# Designing a minibinder against MobC

MobC is a relaxosome protein involved in plasmid mobilization, and the sequence used here, from Morganellaceae, may be a single domain of it. The binding site is mostly helical, a surface rich in leucine and isoleucine with polar side chains and loops alongside.

Target sequence: LRSLSLNEKTKKIKPVDPQLLYELNRIGVNLNQIARYCNQQAIFQAEDKIDLLATLANIEEQLQALRESHAS

Starting binder, 90 residues long: SNKEIAKKLKSIAEELLEIFEILAERIKDKERRRRARNKYNMLRSEAESIFDEIEEFLDDDDELDDVMFELVEFFIFVVDELTEVAKFSQ

This is the structural model for those sequences.
């Protein structure tokens, strides 16, 4: 049903920014990795916190790049 | 340290919400934009509640670990919602 309106929709729909969706997907992957890590680890050791901080820094960089690309 | 991690998580939440607001305001369809604004307000309110928990538990490592996990789950939810908003944002 949802696939039946192809031609009318393409005239009115502007292309979604594929770079934006790509960056959001990358952020989502990183967040899911953190969530899985937290579920599998009952305790946070110092080395685990270093890995967590590195992943969070990557996410922060991704968000900063995303904001710079789309802030206006 | 748990304090350093919590501070980073808070910073990330603020950036996610800022991007959400920017994209929501770019939705051209008035009804979709209104719904996205309402969602943003709800997400901001939830984030502020989590921030309050972080401040409350800064000296309790076990409670802070639980709150940090809650915030990561919140981030996943926000990114999913942001992806939907992005489909309609110009």
């Amino acid at each position: 049903l949802r696939s039946l309106s192809l031609n009318e929709k393409t005239k009115k729909i502007k292309p979604v920014d594929p770079q934006l969706l790509y960056e959001l997907n990358r952020i989502g992957v990183n967040l899911n990795q953190i969530a899985r890590y937290c579920n599998q680890q009952a305790i946070f050791q110092a080395e685990d916190k270093i890995d967590l901080l590195a992943t969070l820094a990557n996410i922060e960089e991704q968000l900063q790049a995303l904001r710079e690309s789309h802030a206006s | 340290s748990n304090k350093e991690i919590a501070k980073k998580l808070k910073s990330i939440a603020e950036e996610l919400l800022e991007i959400f607001e920017i994209l929501a305001e770019r939705i051209k369809d008035k009804e979709r934009r209104r719904r996205a604004r309402n969602k943003y307000n709800m997400l901001r309110s939830e984030a502020e509640s989590i921030f309050d928990e972080i401040e409350e538990f800064l000296d309790d490592d076990d409670e802070l670990d639980d709150v940090m996990f809650e915030l990561v789950e919140f981030f996943i939810f926000v990114v999913d919602e942001l992806t939907e908003v992005a489909k309609f944002s110009q």

Helix 1 of the binder follows the target from K49 to H70, while binder helix 3 meets the stretch from target L20 to F44. All structures and binding effects described here are computed predictions, not laboratory measurements. Each variant is made from, and compared with, the best design so far, called the reference. Edits always refer to binder residues.

## 1. D65L

D65L, in helix 3, is predicted to be harmful. The original aspartate rests against target F44. Leucine might seem a natural partner for that aromatic ring, but the variant cannot be placed reliably on the target. Hydrophobicity alone appears insufficient here.

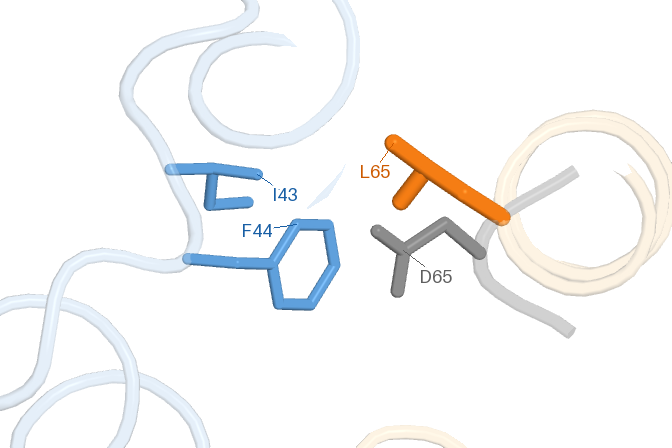
D65L near target I43 and F44, with the old side chain in gray, the new one in orange and target residues in blue. The close-ups each come from a single predicted structure, whose polar contacts are dashed; the text follows the consensus of the predictions, so the two can differ.

## 2. A86I

The A86I variant ranks worse. Alanine, late in helix 3, touches target L20, whereas the isoleucine variant has no dependable modelled arrangement. A bulky, branched side chain may be hard to accommodate, though there are no new contacts to confirm this.

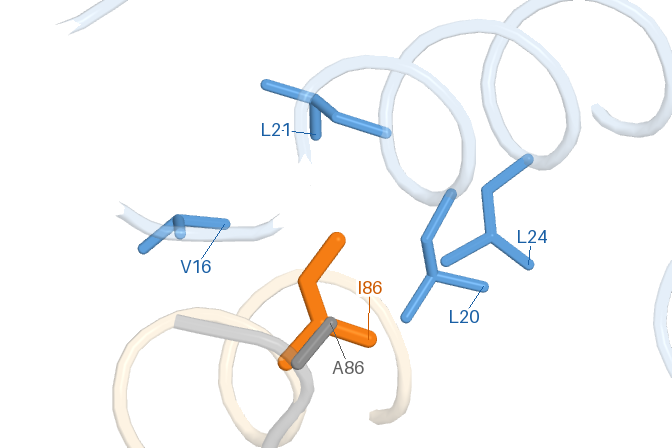
A86I with target V16, L20, L21 and L24.

## 3. I5V

Predicted affinity holds steady with I5V. Near the start of helix 1, isoleucine lies against target K49, L52 and L53. Valine, one carbon smaller, gives up K49 but keeps both leucines, suggesting that they are the more important partners. A tie leaves the reference unchanged.

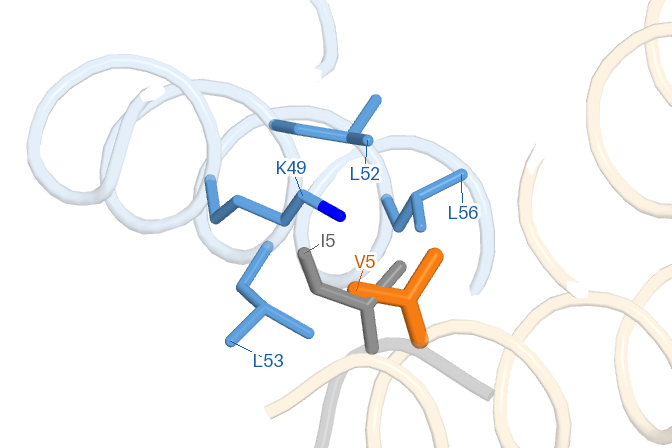
I5V with target K49, L52, L53 and L56.

## 4. K8Y, T83I and K87W

Together, K8Y, T83I and K87W are predicted to be harmless but bring no gain. In helix 1, tyrosine trades the lysine's salt bridge to target E60 for broader packing over L53, L56, A57 and E60. In helix 3, I83 settles against target L24 and W87 against target P15 and V16, where the old residues made only glancing contact. Added packing may offset the lost charge pair, but the individual effects cannot be separated.

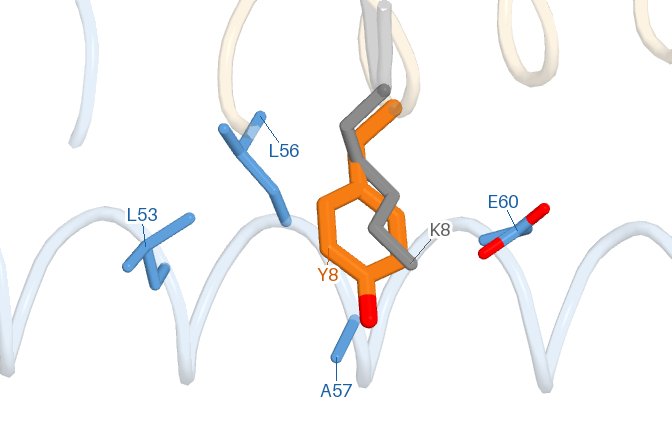
K8Y with target L53, L56, A57 and E60.

## 5. I5A

Predicted affinity falls sharply with I5A. Isoleucine reaches target K49, L52 and L53, but with alanine the binder's placement becomes uncertain. Since valine is tolerated, this position probably needs more nonpolar bulk than a methyl group to cover the target's leucines.

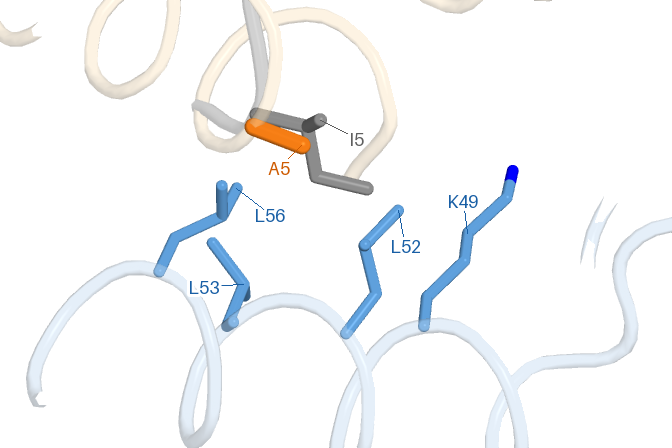
I5A, with the variant superimposed on the earlier design's pose, beside target K49, L52, L53 and L56.

## 6. E18D

E18D ranks level with the reference. The helix 1 glutamate both lies along target R67 and forms a salt bridge with it. The shorter aspartate keeps only the salt bridge, so the additional packing seems dispensable.

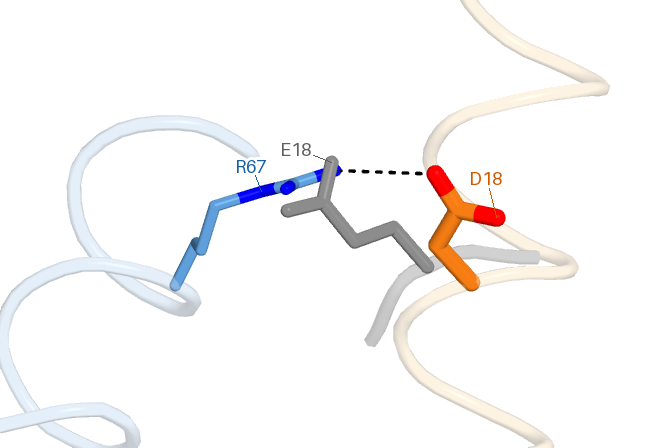
E18D beside target R67.

## 7. D65R

D65R outperforms the reference in silico by a wide margin. Where aspartate meets only target F44, arginine extends across C38, I43 and F44. Nearby, binder D61 gains a salt bridge to target K49 and contact with F44, and binder E15 picks up target Q64. Some packing by binder R26, V79 and A86 is lost.

Arginine offers a long nonpolar stem with a charged tip that can stay in water. That combination may explain why it suits a position where leucine does not. D65R is carried forward into the new reference.

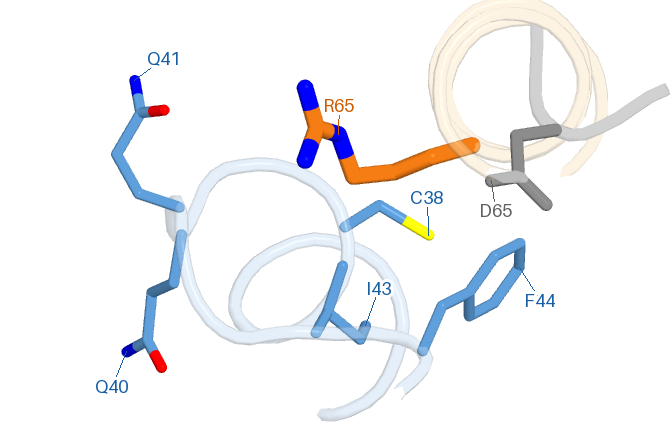
D65R with target C38, Q40, Q41, I43 and F44.

## 8. D61E

The D61E variant ranks far worse. Aspartate at this helix 3 position pairs with target K49 and rests on F44; glutamate loses the salt bridge and only grazes the ring. Because the charge is unchanged, the likely cause is geometry: in this design, an extra methylene seems to misplace the carboxylate.

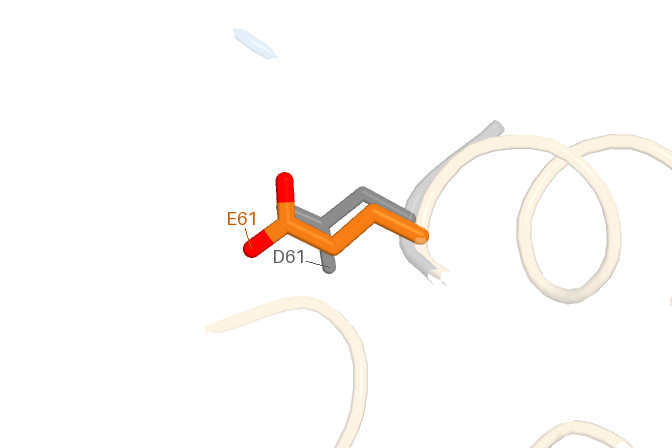
D61E, with the old binder superimposed on the new pose and no target residue near enough to draw.

## 9. R65N

R65N is predicted to be very harmful. Of the arginine's partners, target C38, I43 and F44, asparagine retains only I43. The salt bridges from binder D61 to target K49 and from binder E15 to target R67 also disappear, although binder R26 and V79 gain contacts. Aspartate, leucine and asparagine all lack arginine's reach and positive charge, either of which could matter.

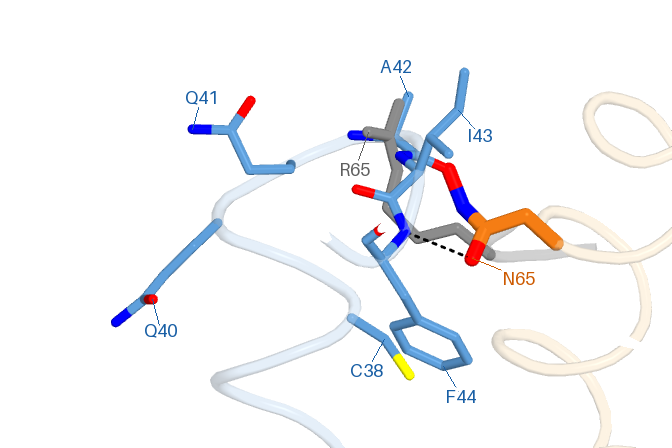
R65N with target C38, Q41, I43, F44 and their neighbours.

## 10. K8M

With K8M, predicted affinity falls steeply. Lysine lies against target L56 and E60 and forms a salt bridge with the latter, while methionine lies on L53, L56 and A57. Losing the charge pair is a plausible cause. The tyrosine in variant 4 also loses it, with no net penalty, but still touches E60 and comes with other edits in an earlier reference.

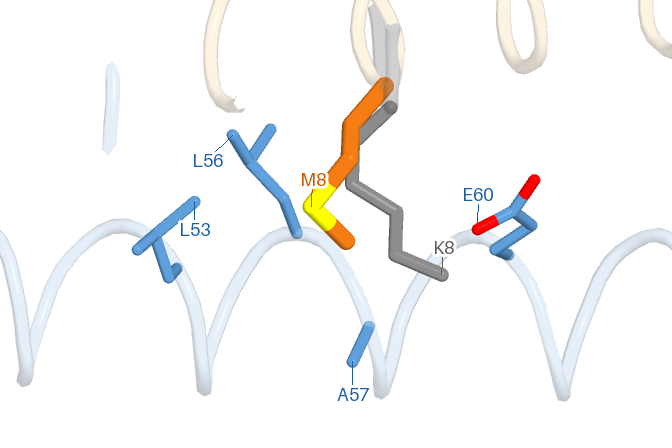
K8M with target L53, L56, A57 and E60.

## 11. E15L, R26K and T83I

The combination of E15L, R26K and T83I is predicted to be helpful. In helix 1, L15 gives up a salt bridge to target R67 but keeps the packing against L63, Q64 and R67 and adds E60. Further along, K26 hydrogen bonds to the backbone of target H70, a residue the arginine only brushes. In helix 3, I83 sits against target L21 and L24, which threonine hardly reaches. Binder I22 also gains target H70, and binder F88 gains target I13.

Better nonpolar coverage is a reasonable explanation, but no single edit can take the credit, and T83I also appears in the neutral variant 4. All three edits enter the reference alongside D65R.

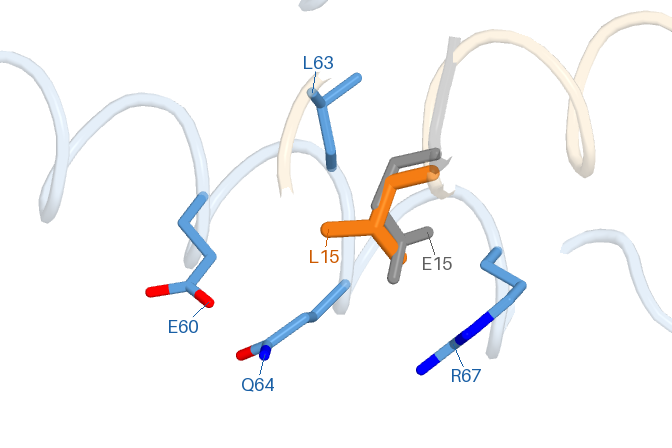
E15L with target E60, L63, Q64 and R67.

## 12. L15T, K26M and I76V

A variant carrying L15T, K26M and I76V badly underperforms in silico. Threonine no longer reaches target E60. Methionine, lacking lysine's amino group, loses the hydrogen bond to target H70. Valine in helix 3 keeps target L31 but releases N32. Contacts with target I13 and V16 also thin out. The penalty may come from one of these losses or from their sum.

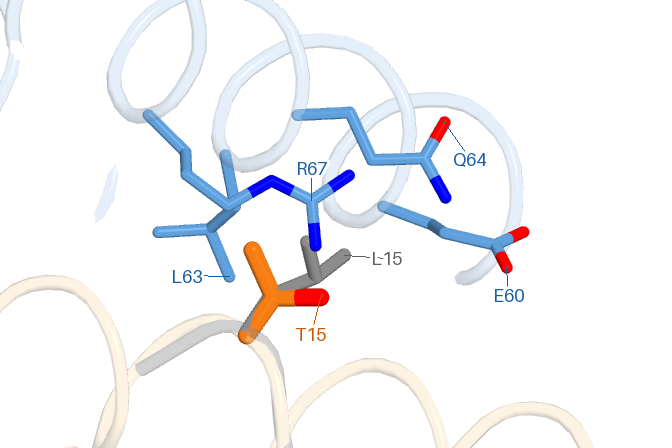
L15T with target E60, L63, Q64 and R67.

## 13. Q90N

Q90N leaves predicted affinity essentially unchanged. The binder's last residue lies in a loop and only skims target K14, and the shorter asparagine finds no lasting partner. There appears to be little here to lose.

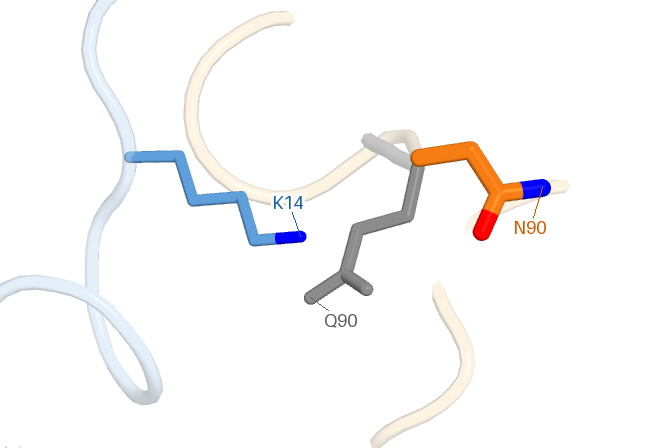
Q90N near target K14.

## 14. I22L, S89M and Q90N

With I22L, S89M and Q90N, the design ranks about the same. In helix 1, L22 keeps target A71 but loses H70, which binder L23 now touches. In the tail, M89 lightly brushes target L20 and H70, and N90 hydrogen bonds to the backbone of target P15. The end of helix 3 loses contacts with target I13 and V16 while gaining L20. These peripheral interactions seem exchangeable.

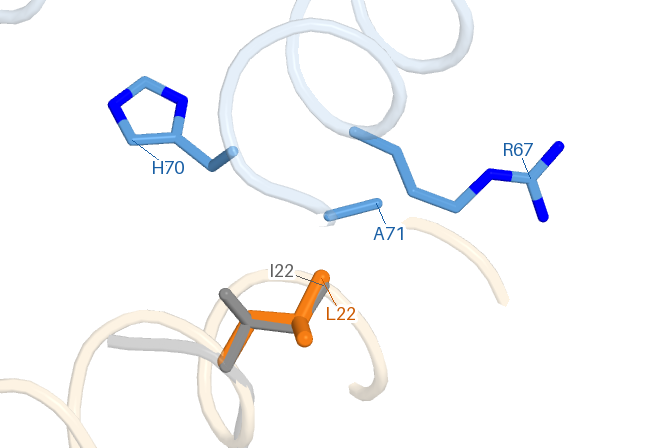
I22L with target R67, H70 and A71.

## 15. L82F

L82F ranks much worse than the reference. Leucine and phenylalanine both meet target L24 from helix 3, so the local contact does not explain the result. Farther away, binder N2 and D61 lose their polar links to target K49, and binder M68 leaves target F44. The larger ring may shift how the whole binder sits.

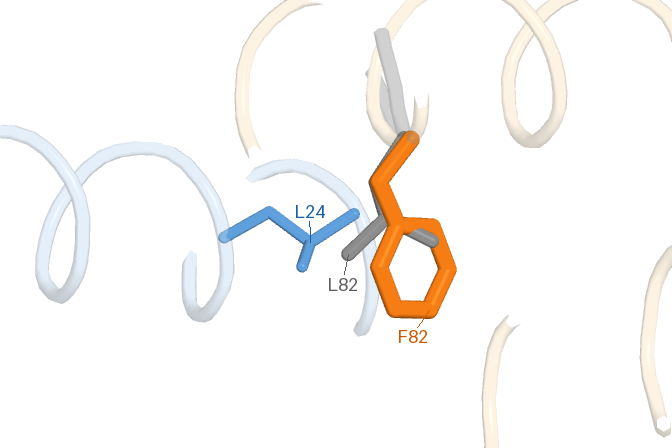
L82F beside target L24.

## 16. E4S, D61E and V79I

As a set, E4S, D61E and V79I are predicted to be harmless, and the reference stands. Serine in helix 1 preserves contact with target L53, while I79 in helix 3 keeps target L24 and adds I27. Here E61 retains the salt bridge to target K49 that it loses in variant 8. The surrounding sequence differs, and the comparison suggests that forming the bridge matters more than which acid supplies it.

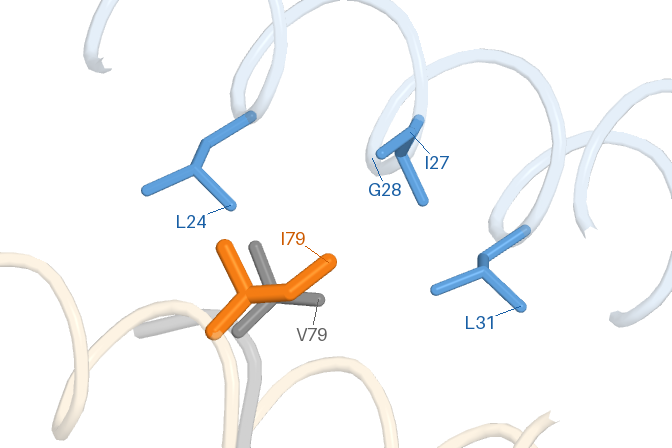
V79I with target L24, I27, G28 and L31.

## 17. I12L, V72L and I83V

Combining I12L, V72L and I83V produces a large fall in predicted affinity. In helix 1, L12 keeps target L56 and E60 but loses I59 and L63. In helix 3, L72 keeps target I34 but exchanges L31 and A35 for C38, and V83 withdraws from target L21 and nearly from L24. The hydrogen bond from binder S11 to target E60 and the salt bridge from binder D61 to target K49 also break. All three positions remain hydrophobic, which points to shape as the problem without identifying the edit responsible.

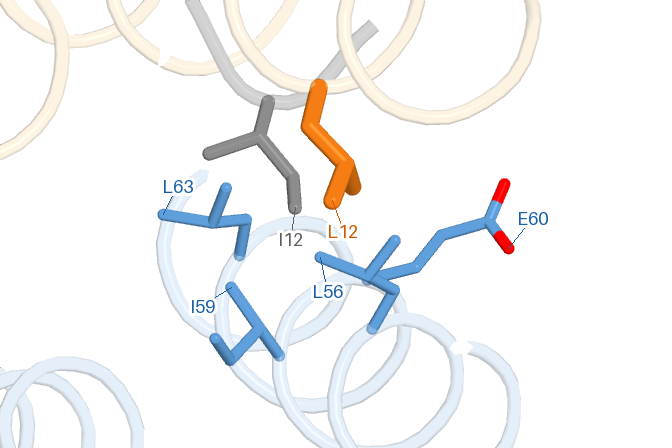
I12L with target L56, I59, E60 and L63.

## 18. L15I, I19L and E73S

The variant with L15I, I19L and E73S matches the reference in silico and is not carried forward. In helix 1, I15 loses target E60, and L19 keeps target L66 while releasing L63 and R67. In helix 3, E73S removes only a faint contact with target A35. Binder E18 regains packing against target R67, perhaps compensating in part. Variant 12 shares the losses at target E60, I13 and V16 seen in this variant, so those alone probably do not explain its penalty.

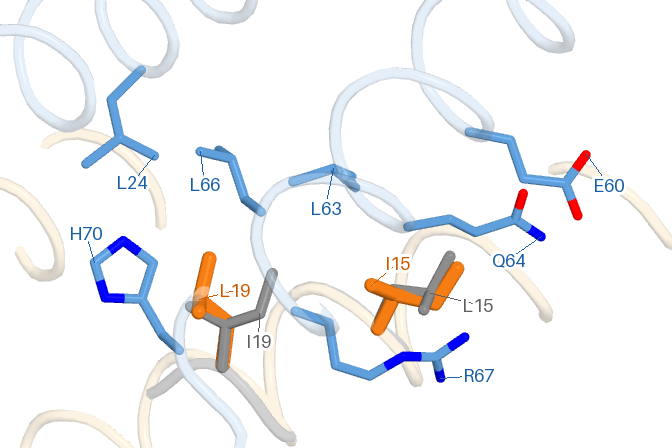
L15I and I19L with target residues including E60, L63, Q64, L66 and R67.

## The best design

The best design is variant 11, which carries E15L, R26K, D65R and T83I. It ranks far better than the starting binder, and its interface is predicted with confidence.

Final sequence: SNKEIAKKLKSIAELLLEIFEILAEKIKDKERRRRARNKYNMLRSEAESIFDEIEEFLDDDDELRDVMFELVEFFIFVVDELIEVAKFSQ

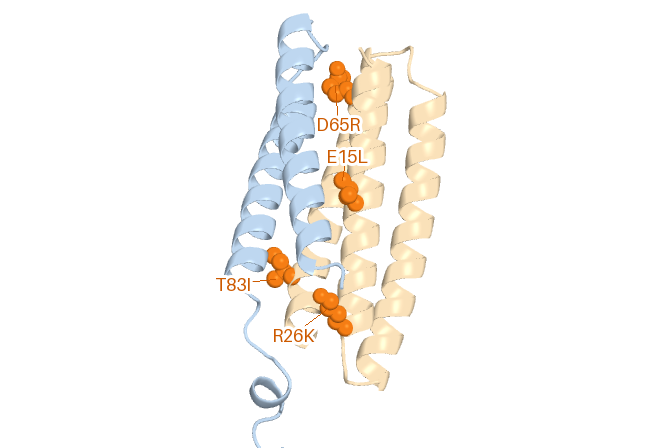
The final complex, with the target in pale blue, the binder in pale orange and side chains that differ from the start as orange spheres.

## What MobC wants from a binder

The predictions favor two helices with closely fitted nonpolar faces and well-placed charge pairs. On binder helix 3, the clearest preference is for arginine at position 65, which in the final model lies against target C38, Q41 and F44. Beside it, they favor an acid at binder position 61 that reaches target K49: every variant that breaks this bridge ranks far worse. Binder M68, F69, V72, F75 and I76 cover the region from target L31 to F44, and the aliphatic L82 and I83 cover target L24.

On binder helix 1, the predictions favor isoleucine or valine at position 5 against target L52 and L53, and lysine at position 8 paired with target E60. Hydrophobic residues at binder positions 12, 15 and 19 surround target L63, and K26 donates a hydrogen bond to the backbone of target H70. The support for binder I12, L15, K26, V72, I76 and I83 comes from grouped edits and is less certain.

The predictions argue against alanine at binder position 5, methionine at 8, leucine or asparagine at 65, and the added bulk of phenylalanine at 82 or isoleucine at 86. They allow more freedom in the binder's tail and in the length of the acid at position 18. Within the main interface, even a chemically conservative edit can lower predicted affinity sharply, so each is best judged by the contacts it preserves across the whole site.